Interviewer: What is the target?

Designer: It is a DUF1659 domain-containing protein from Eubacteriales, possibly just one domain of it. The site is a largely hydrophobic helical surface with neighbouring strand and loop residues.

Interviewer: The target sequence is: MAVVSTPNASSIKVKFDHGTDLNGDRVIKTKTYSSIKSGATNDNVMSVVIALSDLQQHTLCGTNRLDNSSLSE

The starting binder is this nanobody: QVQLVESGGGVVQPGRSLRLSCAASGFTDSPLYMGWYRQAPGKQRELVASIIPIFNDLNYADSVKGRFTISRDNSKNTMYLQMNSLKPEDTAVYYCATYTKSYRTGRPYMHWGQGTQVTVSS

Modelled complex:
Amino acid sequence: MAVVSTPNASSIKVKFDHGTDLNGDRVIKTKTYSSIKSGATNDNVMSVVIALSDLQQHTLCGTNRLDNSSLSE
Amino acid sequence: QVQLVESGGGVVQPGRSLRLSCAASGFTDSPLYMGWYRQAPGKQRELVASIIPIFNDLNYADSVKGRFTISRDNSKNTMYLQMNSLKPEDTAVYYCATYTKSYRTGRPYMHWGQGTQVTVSS
């Protein structure tokens, strides 16, 4: 009768601006992490993303979190 | 105070193996990011391998893929680097590093160990 929501692993997309390619098109590189612990807070995720930004020279230009839940009865 | 202590370095012949350890102390939570870096004479420090625990992510430099394995003992705040099929070009000082949570200080802060020498020569 009652629906149960079970959180699954979350995904994070981290976007870096790599400038312009030889054709003049903007290059945005996206790194996806698909197995984020469901209990990880947005503060924890962003602390990691900031650390990742510091490990490379391209500008962080976006971070998206996608949460997933299974529904059952 | 975070302290990182590397061990396991030494002089070995090509083709042999070494296992590096990094014992971390002085913090209460699992690190958000831990890594092994190396620096050979006259070269820039480079990432060898890293772990992002909450992302379940392991990363390796192309030059070591298939030969090196990073791992972590969840119960001991200890990170390992298993180095197999060692080559002379792996000769470097190897550093353990971790980032602390930075949101309250306004910037990430990376802690480094003192390094352990790995020399691969005949």
């Amino acid at each position: 009768m009652a629906v149960v929501s079970t959180p699954n692993a979350s995904s994070i997309k981290v976007k870096f601006d790599h400038g312009t390619d030889l054709n003049g098109d903007r290059v945005i590189k996206t790194k996806t992490y698909s197995s984020i612990k469901s209990g990880a807070t947005n503060d924890n995720v962003m602390s990691v993303v900031i650390a990742l930004s510091d490990l490379q020279q391209h500008t962080l230009c976006g971070t998206n979190r996608l949460d997933n839940s299974s529904l059952s009865e | 105070q975070v302290q990182l202590v590397e061990s396991g370095g030494g002089v070995v012949q090509p083709g042999r193996s070494l296992r590096l350890s990094c014992a971390a102390s002085g913090f209460t939570d699992s690190p958000l990011y831990m890594g092994w870096y190396r620096q050979a004479p006259g070269k820039q420090r480079e990432l060898v391998a890293s772990i992002i625990p909450i992302f379940n992510d392991l990363n390796y430099a192309d030059s070591v893929k298939g030969r090196f394995t990073i791992s972590r003992d969840n119960s001991k705040n200890t990170m390992y680097l298993q180095m197999n099929s060692l080559k002379p070009e792996d000769t470097a000082v190897y550093y353990c590093a971790t980032y602390t949570k930075s949101y309250r200080t306004g910037r990430p802060y990376m802690h480094w160990g003192q390094g352990t020498q790995v020399t691969v020569s005949s």

How should we read the comparisons?

Designer: All structures and outcomes here are computed, not measured, so real binding may differ. Substitutions are always in the binder, which is numbered sequentially rather than by an antibody scheme.

Interviewer: Round one changes Asp57 to Ile in CDR2 and Met110 to Leu in CDR3. What happens?

Designer: Asp57 rests against target Tyr33, while Met110 grazes target Leu55. The variant ranks worse than the start. It has no reliable modelled placement, so contacts cannot tell us which substitution is responsible.

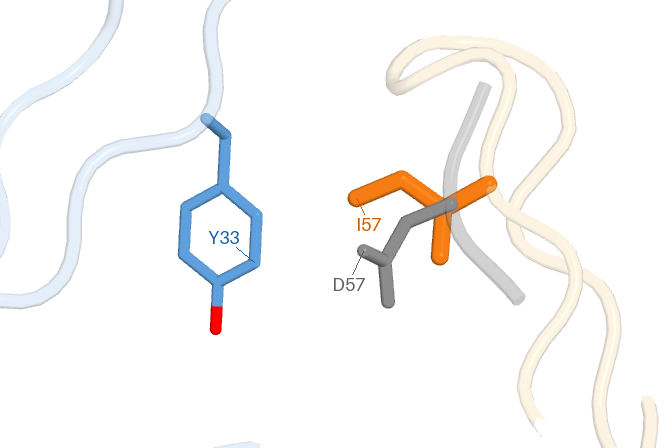
Asp57 to Ile beside target Tyr33, with the old side chain gray, the new one orange and the target's residues blue. In every panel, a dashed line is a polar contact in that particular model; the text goes by what most predictions agree on, which may be fewer bonds.

Interviewer: What about Leu32 to Asp in CDR1, with Asp57 to Ser?

Designer: Leu32 lies against Ser47 and Val48 on the target helix, and Asp57 against target Tyr33. Predicted affinity is lower, and the pose is uncertain. Burying a charge beside a valine may be costly, though Ser57 could also contribute.

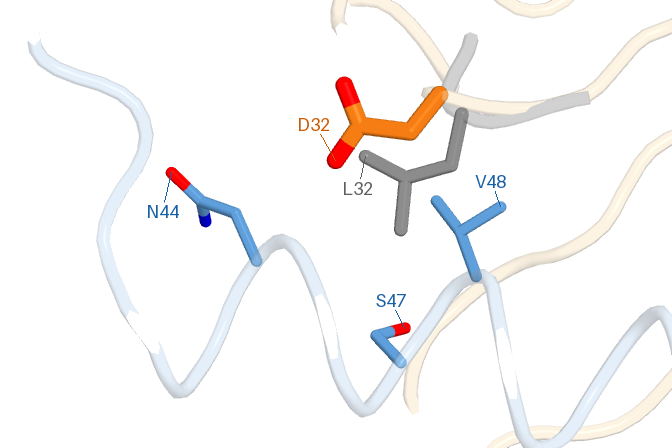
Leu32 to Asp near target Asn44, Ser47 and Val48.

Interviewer: Round three is Phe55 to Trp alone, in CDR2. How does it fare?

Designer: Phe55 sits among target Tyr33, Ile36, Val45 and Val48. Predicted binding is greatly reduced, with no dependable pose. This hydrophobic pocket probably cannot accommodate the larger double ring.

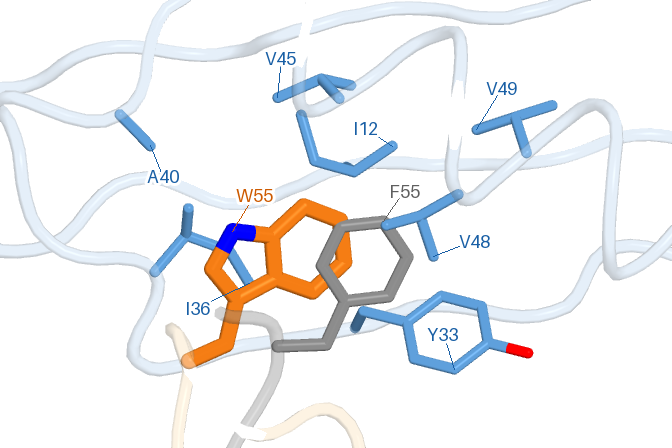
Phe55 to Trp among target residues including Tyr33, Ile36, Val45 and Val48.

Interviewer: And the binder's own Tyr33 to Lys, in CDR1?

Designer: That tyrosine covers target Leu52 and Leu55. Lysine ranks far worse, and its contacts are unresolved. A flexible, charged side chain is probably a poor substitute for a ring against leucines.

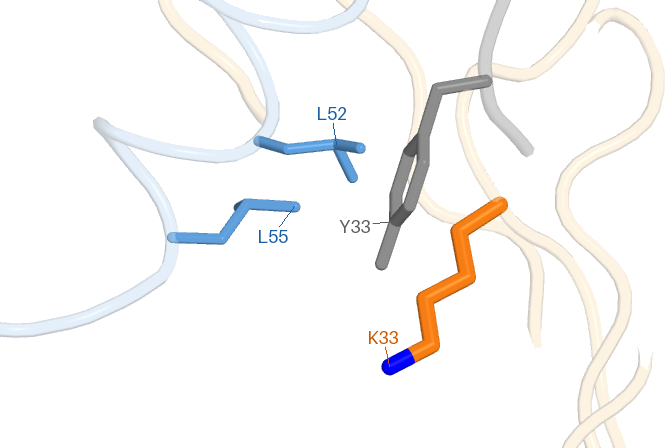
Binder Tyr33 to Lys beside target Leu52 and Leu55.

Interviewer: Round five pairs Asn56 to Glu in CDR2 with Tyr99 to Trp in CDR3.

Designer: Asn56 touches target Ser35 and hydrogen-bonds to its backbone, while Tyr99 meets target Ala51 and Leu55. Predicted binding is reduced. Without a trustworthy pose, a lost hydrogen bond and crowding by tryptophan both remain possible.

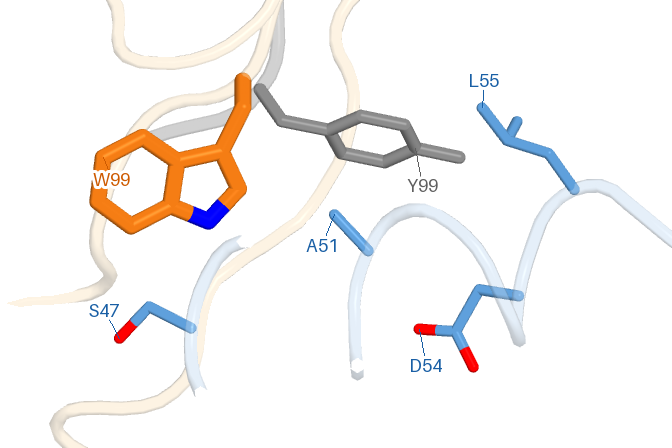
Tyr99 to Trp near target Ser47, Ala51, Asp54 and Leu55.

Interviewer: What does binder Tyr33 to Trp do?

Designer: It replaces the ring lying over target Leu52 and Leu55. Predicted affinity is higher, making this the running best. Trp33 contacts target Leu55, and binder Ile52 now reaches target Tyr33. The broader ring may cover that leucine better or subtly shift how the binder sits.

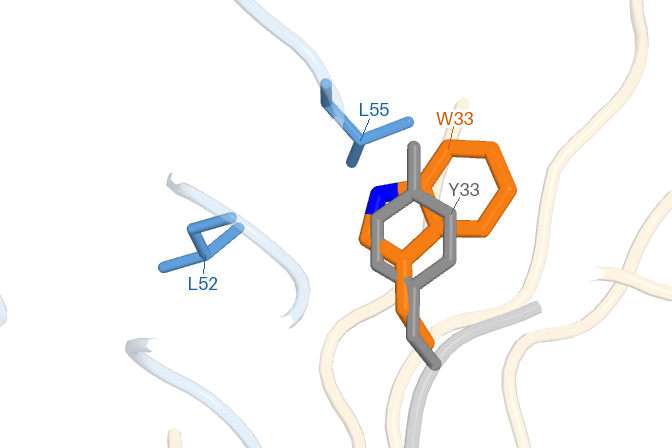
Binder Tyr33 to Trp beside target Leu52 and Leu55.

Interviewer: With Trp33 carried forward, round seven changes Asn56 to Ile.

Designer: The asparagine side chain hydrogen-bonds to the backbone of target Ser35. Isoleucine ranks worse. It touches that serine and bonds to it backbone to backbone. Binder Ile52 trades target Tyr33 for Val48, while binder Phe55 loses target Val45 and binder Asp57 loses target Tyr33. The asparagine may help hold CDR2 in position.

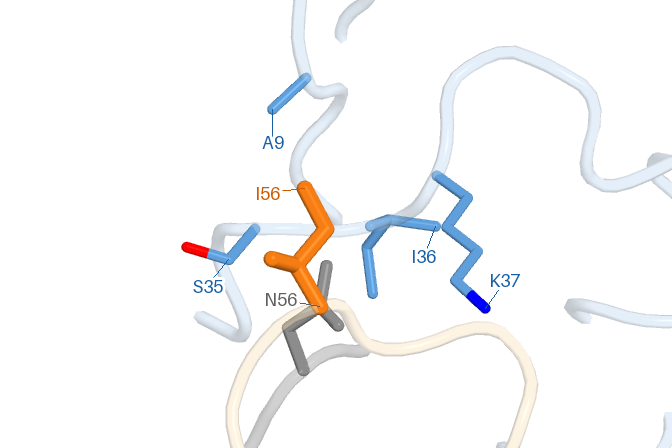
Asn56 to Ile near target Ser35, Ile36 and Lys37.

Interviewer: How about Tyr99 to Ile with Pro108 to Ile, both in CDR3?

Designer: Tyr99 currently contacts target Ala51, Asp54 and Leu55, and Pro108 contacts target Ile50 and Ala51. Together they improve predicted binding, and both substitutions are kept. Ile99 retains target Ala51 and Leu55, Ile108 meets target Ile50, and binder Met110 settles against target Leu55. Branched aliphatic side chains may fit this helical face better, but neither can be credited alone.

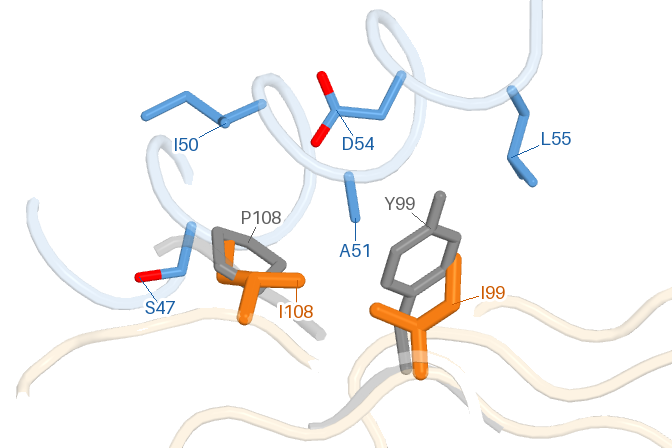
Pro108 to Ile and Tyr99 to Ile along target Ile50, Ala51, Asp54 and Leu55.

Interviewer: Round nine brings Ser30 to Leu in CDR1 and Met110 to Arg.

Designer: Ser30 has no consistent partner, and Met110 leans on target Leu55. The pair ranks better and joins the running best. Leu30 reaches target Asn44, which binder Ile54 releases, and binder Phe55 gains target Ile12. Arg110 only brushes target Asp54 and Leu55. Added packing or a positive charge near the aspartate could be helping.

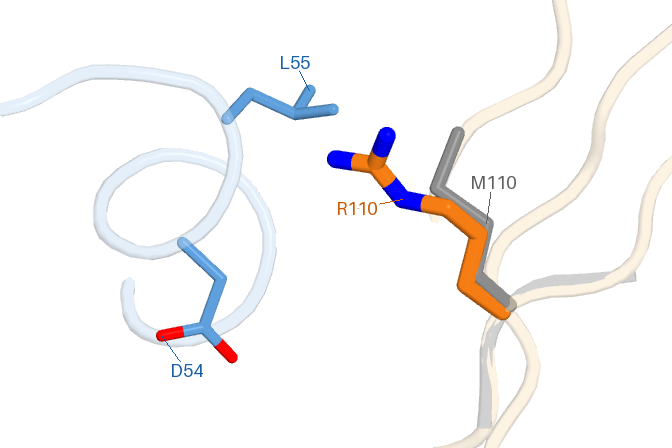
Met110 to Arg near target Asp54 and Leu55.

Interviewer: What follows from Trp33 to Tyr with Phe55 to Gly?

Designer: Trp33 covers target Leu55, and Phe55 fills the pocket of target Ile12, Tyr33, Ile36, Val45 and Val48. Predicted affinity is much lower. Binder Tyr33 contacts target Leu52 and Leu55, but Gly55 merely skims the target loop from Ser35 to Lys37, and nearby hydrogen bonds rearrange. Emptying the pocket probably adds to the cost of undoing round six.

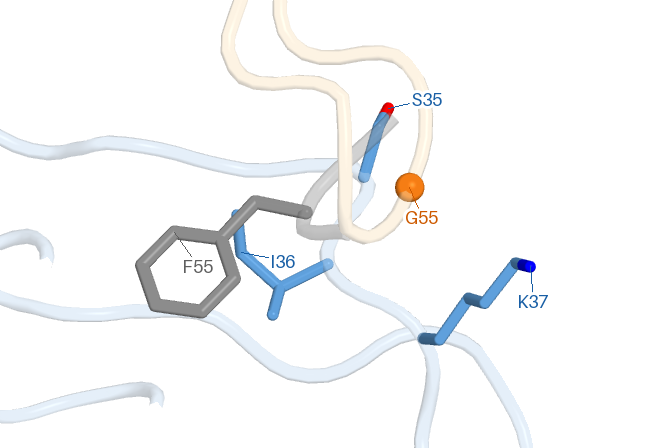
Phe55 to Gly near target Ser35, Ile36 and Lys37, with the old binder laid onto the new pose.

Interviewer: Round eleven changes Lys101 to Leu and Arg110 to Ile, both in CDR3.

Designer: Lys101 hydrogen-bonds to target Ser47, and Arg110 lightly touches target Asp54 and Leu55. This ranks far worse and yields no convincing pose. Leucine's side chain cannot make that bond, and both positive charges disappear, so either loss might matter.

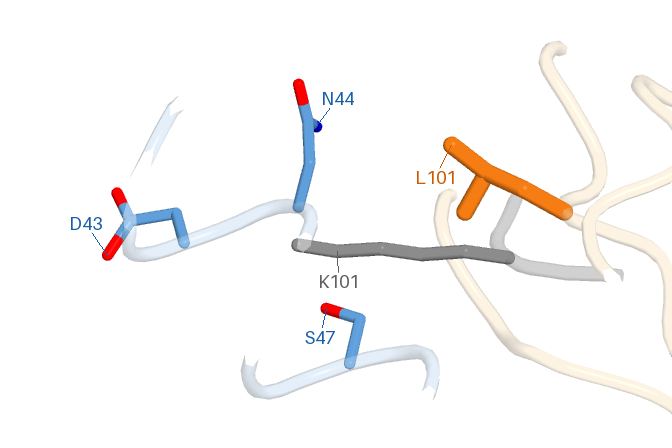
Lys101 to Leu near target Asp43, Asn44 and Ser47.

Interviewer: And Asn56 to Leu with Arg110 to Lys?

Designer: Asn56 bonds to the backbone of target Ser35, while Arg110 skirts target Asp54 and Leu55. Predicted binding is reduced. Leu56 touches target Ser35 and Lys37 without the bond, and Lys110 keeps arginine's faint contacts. Binder Leu30 loses target Asn44, although binder Ile54 gains packing and binder Lys101 forms a salt bridge with target Asp43. The missing hydrogen bond may outweigh those gains, but it is not isolated here.

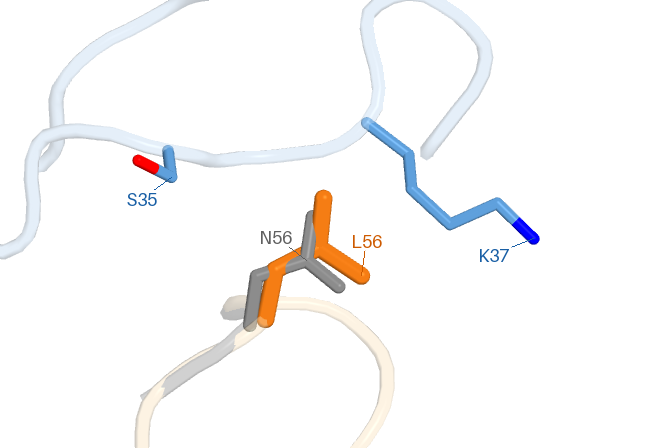
Asn56 to Leu beside target Ser35 and Lys37.

Interviewer: Round thirteen is Ile54 to Leu in CDR2, with Ile99 to Leu.

Designer: Ile54 touches target Val48, and Ile99 touches target Ala51 and Leu55. Predicted binding is essentially unchanged, so the running best stays. Leu99 keeps the same partners, and Leu54 spreads across target Ala40, Asn44, Val45 and Val48. Binder Leu30 and Asn56 lose packing and binder Ile108 shifts contacts, so gains and losses may cancel.

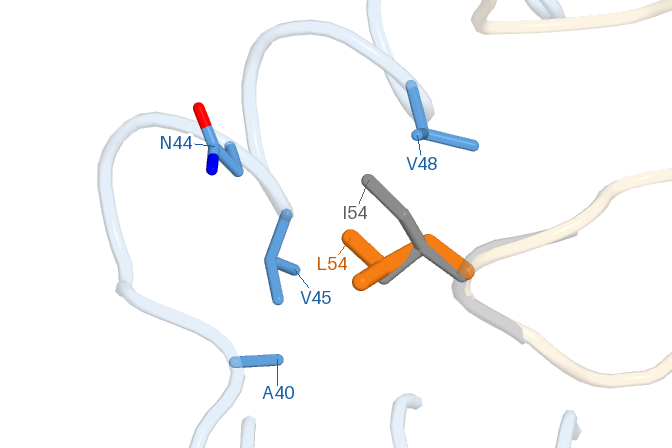
Ile54 to Leu among target Ala40, Asn44, Val45 and Val48.

Interviewer: What about Trp33 to Arg with Phe55 to Tyr?

Designer: Trp33 lies on target Leu55, and Phe55 occupies the hydrophobic pocket. Predicted affinity is far lower, with no reliable placement. Both substitutions bring polar groups to nonpolar surfaces, which probably makes burial costly.

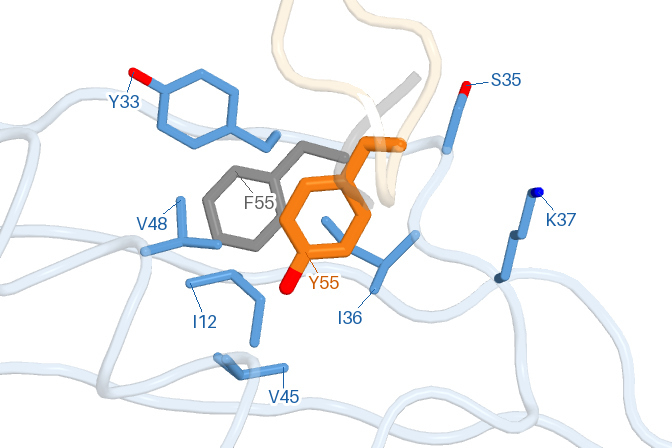
Phe55 to Tyr among target Ile12, Tyr33, Ile36, Val45 and Val48, with the variant laid onto the earlier design's pose.

Interviewer: Round fifteen combines Leu32 to Ile and Ile99 to Met.

Designer: Leu32 contacts target Ser47, Val48 and Ala51, while Ile99 contacts target Ala51 and Leu55. The variant ranks far worse. Ile32 keeps the same partners, and Met99 loses only target Ala51. Side-chain shape may matter, but the contacts do not explain so large a drop.

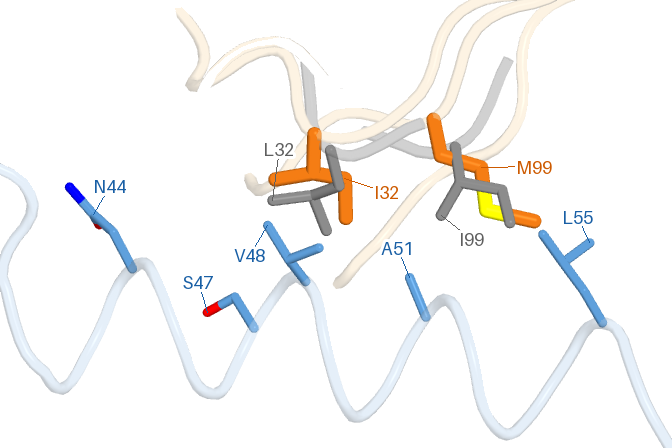
Leu32 to Ile and Ile99 to Met along target Ser47, Val48, Ala51 and Leu55.

Interviewer: How does Trp33 to Tyr fare alongside Ile54 to Lys?

Designer: The old residues rest on target Leu55 and Val48, respectively. Predicted binding is sharply reduced, and the pose is unsettled. Tyrosine already ranks below tryptophan here, and a charge against the hydrophobic helix plausibly adds a penalty.

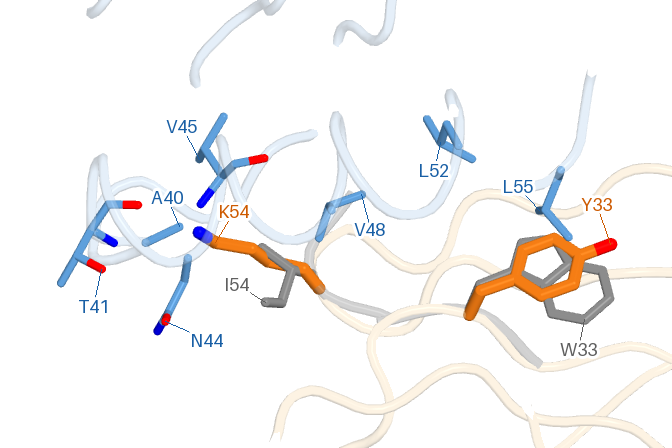
Ile54 to Lys and Trp33 to Tyr near target Val45, Val48, Leu52 and Leu55, with the variant laid onto the earlier design's pose.

Interviewer: Round seventeen changes Asp57 to Gly and Ile108 to Leu.

Designer: Asp57 meets target Tyr33, and Ile108 now lies against target Ser47 and Ile50. Predicted affinity is much lower. Gly57 has no stable contact, and Leu108 sits on target Ile50 and Ala51. Contacts appear elsewhere, including a salt bridge from binder Lys101 to target Asp43, but a looser CDR2 or altered CDR3 packing may cost more.

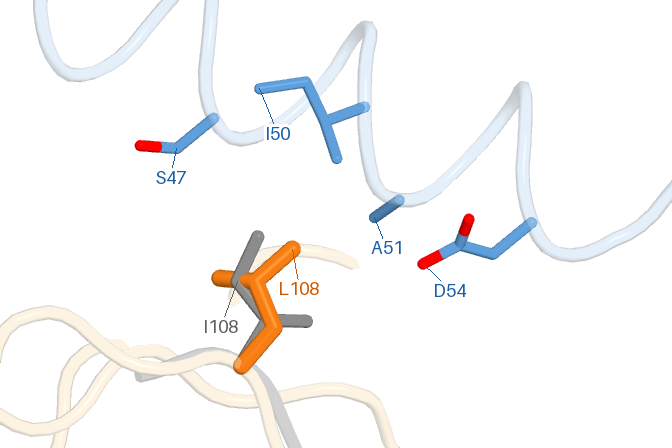
Ile108 to Leu near target Ser47, Ile50, Ala51 and Asp54.

Interviewer: And Ile52 to Ser in CDR2, with Arg110 to His?

Designer: Ile52 nestles against target Tyr33 and Leu52, while Arg110 grazes target Asp54 and Leu55. This ranks far worse, with no dependable pose. Serine removes hydrophobic bulk and histidine is mostly uncharged, so either could contribute.

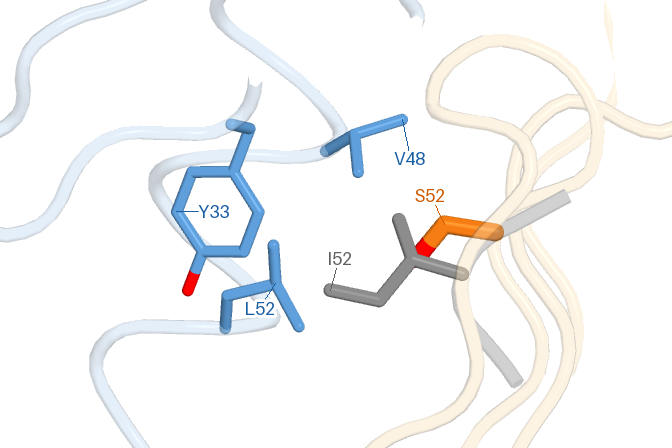
Ile52 to Ser near target Tyr33, Val48 and Leu52.

Interviewer: Which design ranks best overall?

Designer: The one from round nine, carrying Ser30 to Leu, Tyr33 to Trp, Tyr99 to Ile, Pro108 to Ile and Met110 to Arg. It ranks far better than the start, and its interface is predicted with moderate confidence.

Its sequence is: QVQLVESGGGVVQPGRSLRLSCAASGFTDLPLWMGWYRQAPGKQRELVASIIPIFNDLNYADSVKGRFTISRDNSKNTMYLQMNSLKPEDTAVYYCATITKSYRTGRIYRHWGQGTQVTVSS

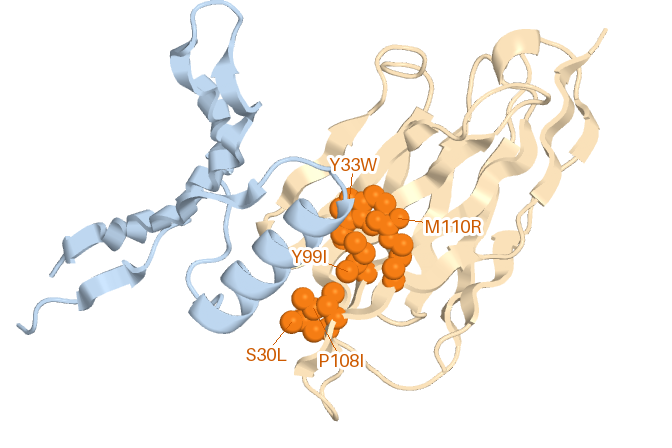
The whole final complex, with the target pale blue, the binder pale orange and side chains that differ from the start as orange spheres.

Interviewer: So what does this target want from a binder?

Designer: The predictions favor closely fitted hydrophobic side chains supported by hydrogen bonds. The clearest evidence comes from single substitutions in the binder. Phenylalanine at 55 suits the pocket around target Ile36, Val45 and Val48, tryptophan at 33 suits target Leu55, and asparagine at 56 bonds to the backbone of target Ser35.

Evidence from paired substitutions is less certain. It favors aliphatic binder residues along the target helix: Leu30, Leu32, Ile52, Ile54, Ile99 and Ile108, with leucines tolerated together at 54 and 99. It also supports keeping binder Asp57 against target Tyr33, binder Lys101 by target Ser47, and binder Arg110 near target Asp54.

The predictions disfavor charges at binder positions 32, 33 and 54, enlarging, removing or adding a hydroxyl to the ring at 55, and replacing the polar contacts with hydrophobic side chains. Even conservative swaps deserve caution, since Ile32 with Met99 ranks far worse while keeping nearly the same contacts.